# Fitting a minibinder to ribosomal protein bS18

The binder covers a small patch of the bacterial small ribosomal subunit protein bS18, where three consecutive leucines and a phenylalanine lie among arginines and other polar side chains. All structures and binding effects described here come from computation, and none has been measured.

Target sequence: MKKQRTNRSRRHSTPESRRRVDINAEAIDFRNTDLLRKFTTESGRILPRRITGMPAKLHRKLTQEIKRARNLLLLK

Starting binder, 81 residues: SKRRAVRRLRRDLRQLQRELAAIPPLPQVIDKKARLELRMRQLLEQLKTATRREVRRIKRIVRDLREEIHEMARKWGPENQ

The binder's second helix meets target N71, L72, L73 and L74, while its third meets target F30, R31, R68, N71 and L72. Each variant is made from the best design so far, initially the starting binder, and its substitutions carry forward only if it outperforms that design.

## The edges of the interface

What happens when the binder takes K32->W and R57->H? It scores far below the starting design. K32, on the second helix, originally rests against target L74, and R57, on the third, grazes target N71. The variant has no reliable modelled placement, so its contacts cannot explain the loss.

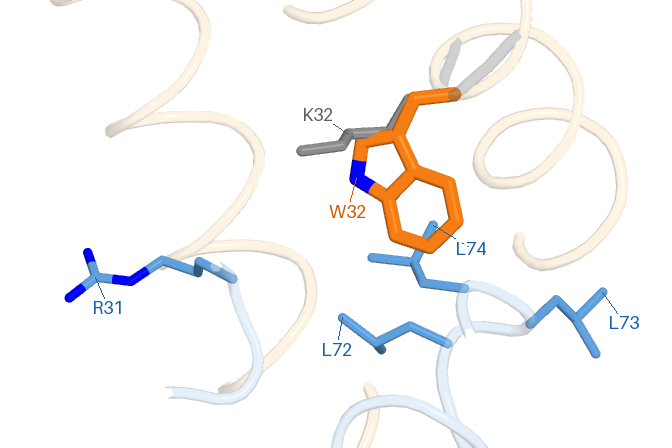
K32->W is overlaid on the earlier pose near target R31, L72, L73 and L74, with the old side chain gray, the new orange and the target blue. Only one of the repeated predictions is pictured each time, with dashes for its possible hydrogen bonds; a bond that most other predictions lack is treated as absent in the text.

How do K32->Y, E37->R and E71->F fare together? They underperform in silico. Y32 still meets target L74 and adds a hydrogen bond to the target L72 backbone, F71 settles against target R31, and position 37 stays out of steady contact. However, binder R35 and L36 lose target L74, and binder L38 loses target L73, which may outweigh the gains.

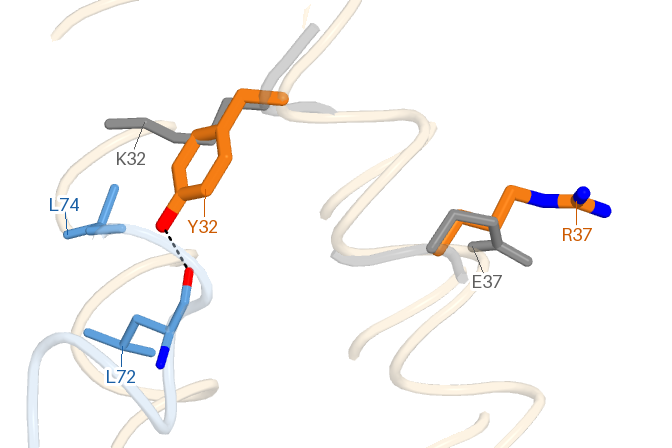
K32->Y and E37->R appear with target L72 and L74, the old binder overlaid on the new pose.

What follows from D12->E and R60->E? The variant is a poorer predicted binder. Neither position, on the first and third helices respectively, holds onto the target before or after, so direct contacts leave the result unexplained.

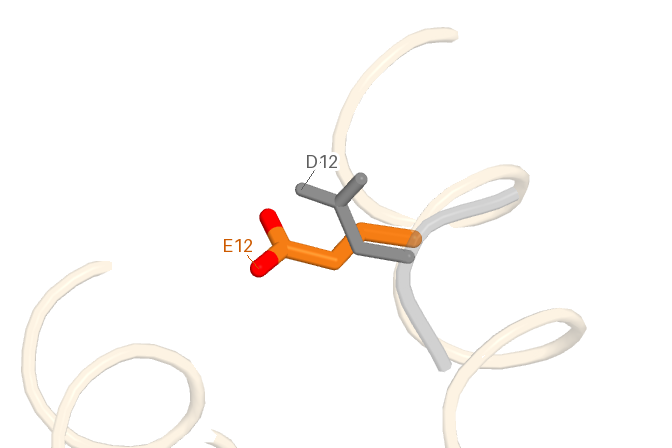
D12->E is shown with no target residue close enough to draw.

## The helix faces around target L72

Where do R39->K, R57->F and E67->A leave the design? It scores far below the starting binder, with no dependable docking. R39 originally hydrogen-bonds to the target N71 backbone and lies along target L72 and L73, while E67 touches target F30 and pairs with target R68. Lysine may miss that hydrogen bond, and alanine cannot form a salt bridge, but no substitution is tested alone.

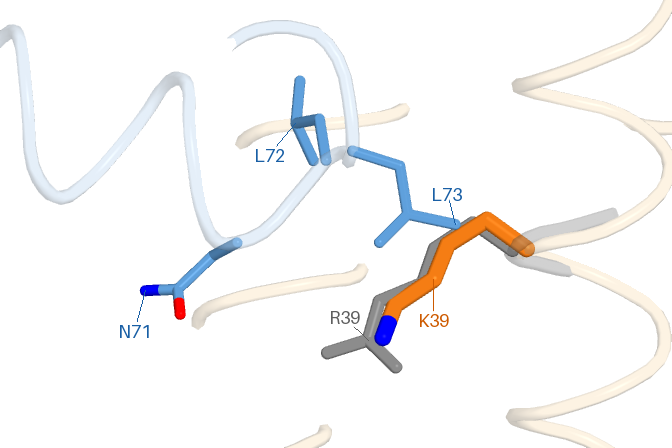
R39->K is overlaid on the earlier pose beside target N71, L72 and L73.

What is the effect of R35->E, D64->E and E71->I? The variant underperforms badly in silico, and its placement is uncertain. Glutamate cannot donate the hydrogen bond that R35 gives the target L73 backbone, which is one possible cause. D64->E keeps the charge that pairs with target R68 but extends it beside target F30 and L72.

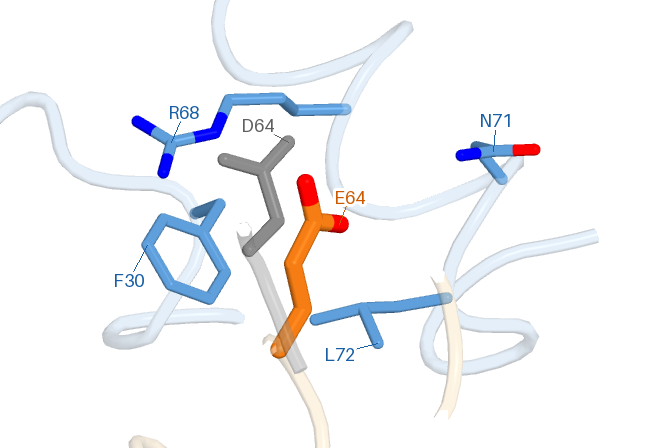
D64->E appears among target F30, R68, N71 and L72.

How does the binder respond to L36->N and E68->K? It becomes a much poorer predicted binder, without a settled position. Polar asparagine replaces a leucine nestled against target L72 and L74, and lysine brings positive charge where E68 meets target R31. Either lost hydrophobic contact or repulsion could contribute.

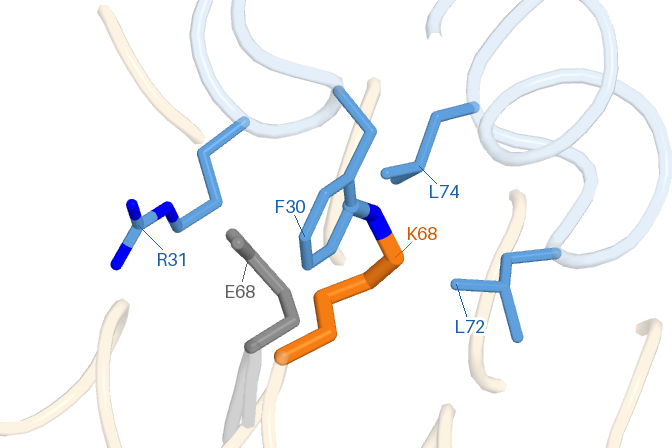
E68->K appears near target F30, R31, L72 and L74.

What do D64->E, L65->R and E68->S do on the third helix? The variant scores far below the start and yields no trustworthy complex. L65 originally touches target L72, where burying a charged arginine is plausibly costly. The other substitutions also alter contacting residues, so the cause remains open.

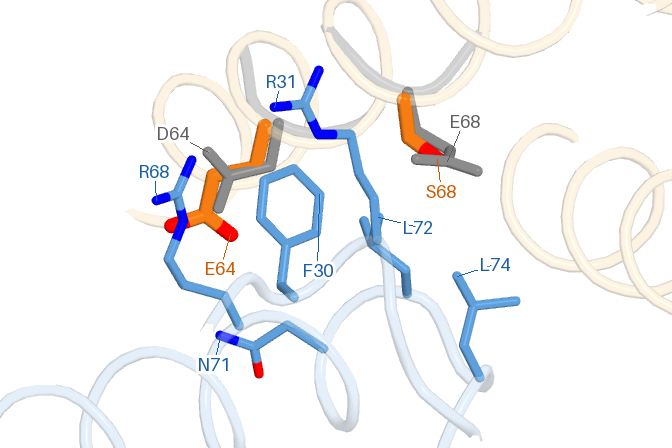
D64->E and E68->S are overlaid on the earlier pose near target F30, R31, R68 and L72.

How about R39->E with E68->D? This pair underperforms heavily in silico, leaving the binding geometry unresolved. Glutamate cannot replace R39 as a donor to the target N71 backbone, and the shorter aspartate may reach target R31 less well.

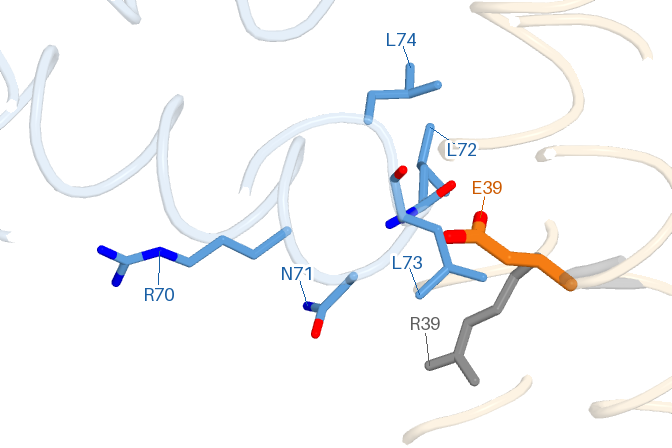
R39->E is overlaid on the earlier pose beside target R70 through L74.

What comes of L36->I, I61->A and E71->K? The result is a far poorer predicted binder with no clear placement. Isoleucine changes the shape facing target L72 and L74, alanine removes most of the side chain touching target N71, and lysine adds positive charge near target R31. Any of these might disturb the fit.

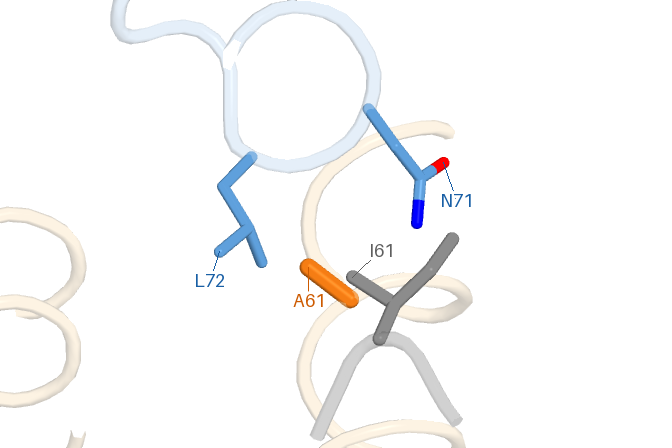
I61->A appears beside target N71 and L72.

How do K32->Q, D64->N and R74->K compare with the start? They score far below it, and no reliable complex emerges. Glutamine alters the side chain facing target L74, while binder R74 has no lasting contact to lose. Asparagine gives up the salt bridge to target R68, perhaps without offering anything in return.

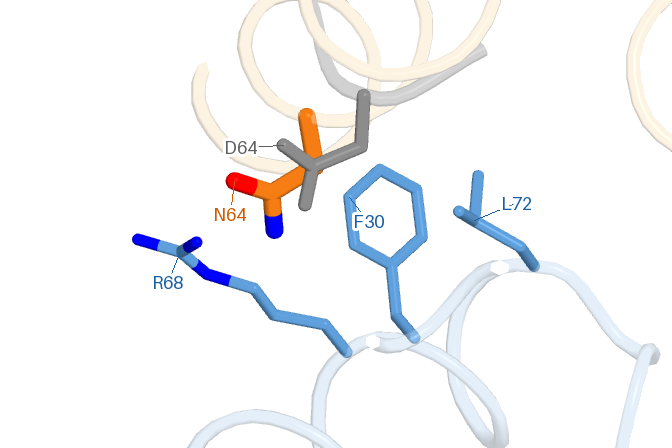
D64->N appears with target F30, R68 and L72.

## Around target L74, F30 and R31

What does R10->E with K32->Y produce? It underperforms the start by a wide margin in silico and cannot be placed with confidence. R10, on the first helix, has no steady target contact, and tyrosine at 32 has already been modelled against target L74, so contacts offer little explanation.

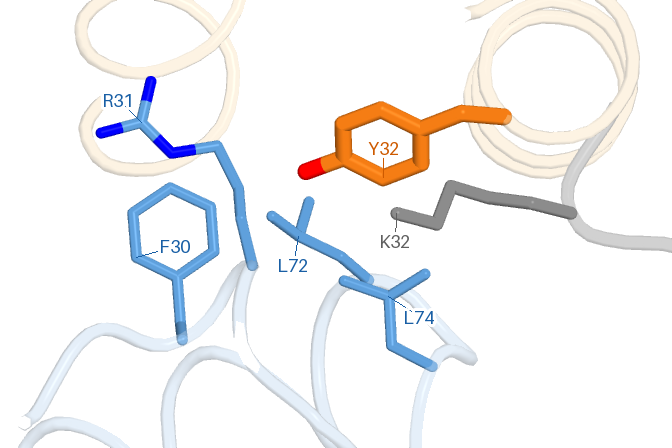
K32->Y appears near target F30, R31, L72 and L74.

What does K32->Y produce with A34->R and E68->F? This variant scores far above the start and becomes the best design so far, carrying all three forward. Whereas E68 meets only target R31, F68 reaches target F30, R31, L72 and L74. Y32 keeps target L74 and hydrogen-bonds to target D34, while binder position 34 makes no steady contact either way. An aromatic ring joining the target's phenylalanine and leucines is a plausible source of the gain, although its share is not isolated.

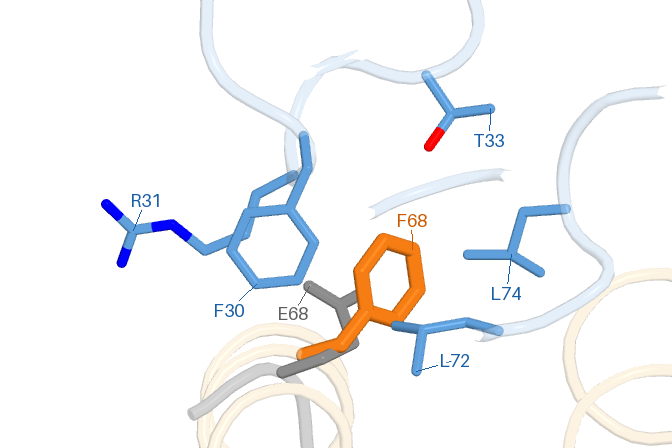
E68->F appears among target F30, R31, T33, L72 and L74.

## Along target R68 to L73

How do R35->A and L65->F affect this new design? They make it a poorer predicted binder. Alanine loses the hydrogen bond to the target L73 backbone and only brushes the three target leucines. F65 meets target L72 just as leucine does, while binder D64 loses that contact, suggesting that the added bulk does not compensate.

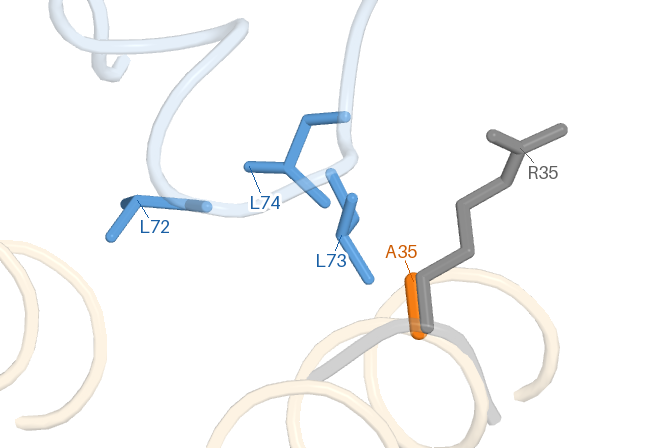
R35->A appears beside target L72, L73 and L74.

What happens with D64->W and E71->F? The variant outperforms the best design so far in silico, and both substitutions are kept. W64 gives up the salt bridge to target R68 but lies against that residue and target F30, N71 and L72. F71, like the glutamate it replaces, rests on target R31. Binder E67 leaves target F30 and R68 to form a salt bridge with target R31. Broader aromatic contact may repay the lost charge pairs, though neither substitution can take sole credit.

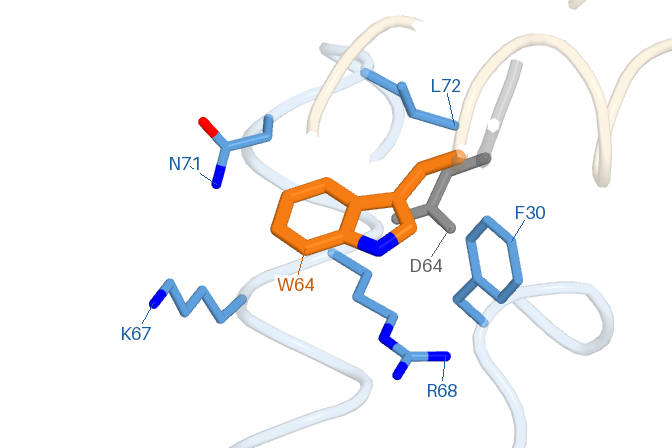
D64->W appears with target F30, K67, R68, N71 and L72.

Where do R39->D and Q42->P lead? The variant scores far below the best design so far and lacks a dependable placement. Aspartate cannot donate arginine's hydrogen bond to the target N71 backbone and has less length to lay along target L72 and L73. Q42 only skims target L73, but proline there may distort the second helix.

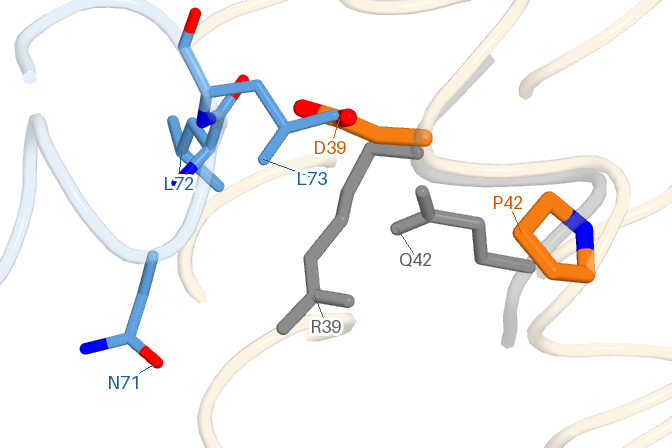
R39->D and Q42->P are overlaid on the earlier pose near target N71, L72 and L73.

What results from Y32->M, Q42->V and F71->D? The design is a much poorer predicted binder whose position is uncertain. It loses the rings resting on target L74 and R31, and gains a valine, which generally suits helices poorly. Aspartate could in principle pair with target R31, but that possibility does not rescue this combination.

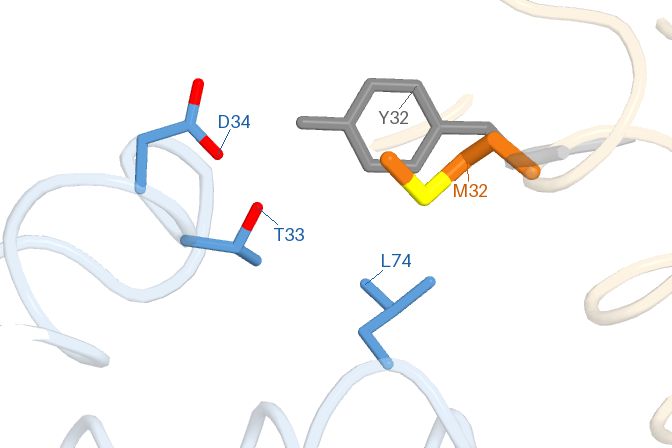
Y32->M appears near target T33, D34 and L74.

## The whole interface

The best design overall carries K32->Y, A34->R, D64->W, E68->F and E71->F. It scores far above the start and has a confidently predicted interface.

Final sequence: SKRRAVRRLRRDLRQLQRELAAIPPLPQVIDYKRRLELRMRQLLEQLKTATRREVRRIKRIVRWLREFIHFMARKWGPENQ

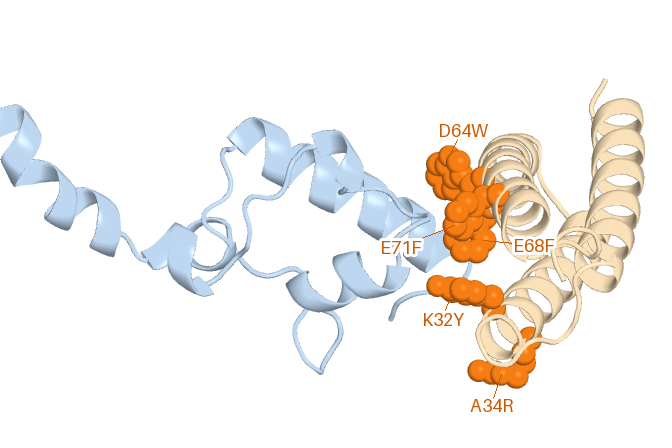
The final complex shows the target in pale blue, the binder in pale orange and the side chains that differ from the start as orange spheres.

On the binder's third helix, the predictions favor aromatic side chains: W64 and F68 both cover target F30 and L72, and F71 lies on target R31, which pairs with binder E67. On the second helix, they favor keeping R35 and R39, long hydrogen-bond donors that reach the target backbone while lying along its leucines. Binder L36, L38, I61 and L65 supply further nonpolar contact. Y32 covers target L74 but accompanies a gain only alongside R34 and F68.

The predictions disfavor combinations that put acids at binder positions 35 or 39, polar or charged residues at 36 or 65, lysine near target R31, or proline in the second helix. Because every variant changes several residues, these preferences are inferences from combinations.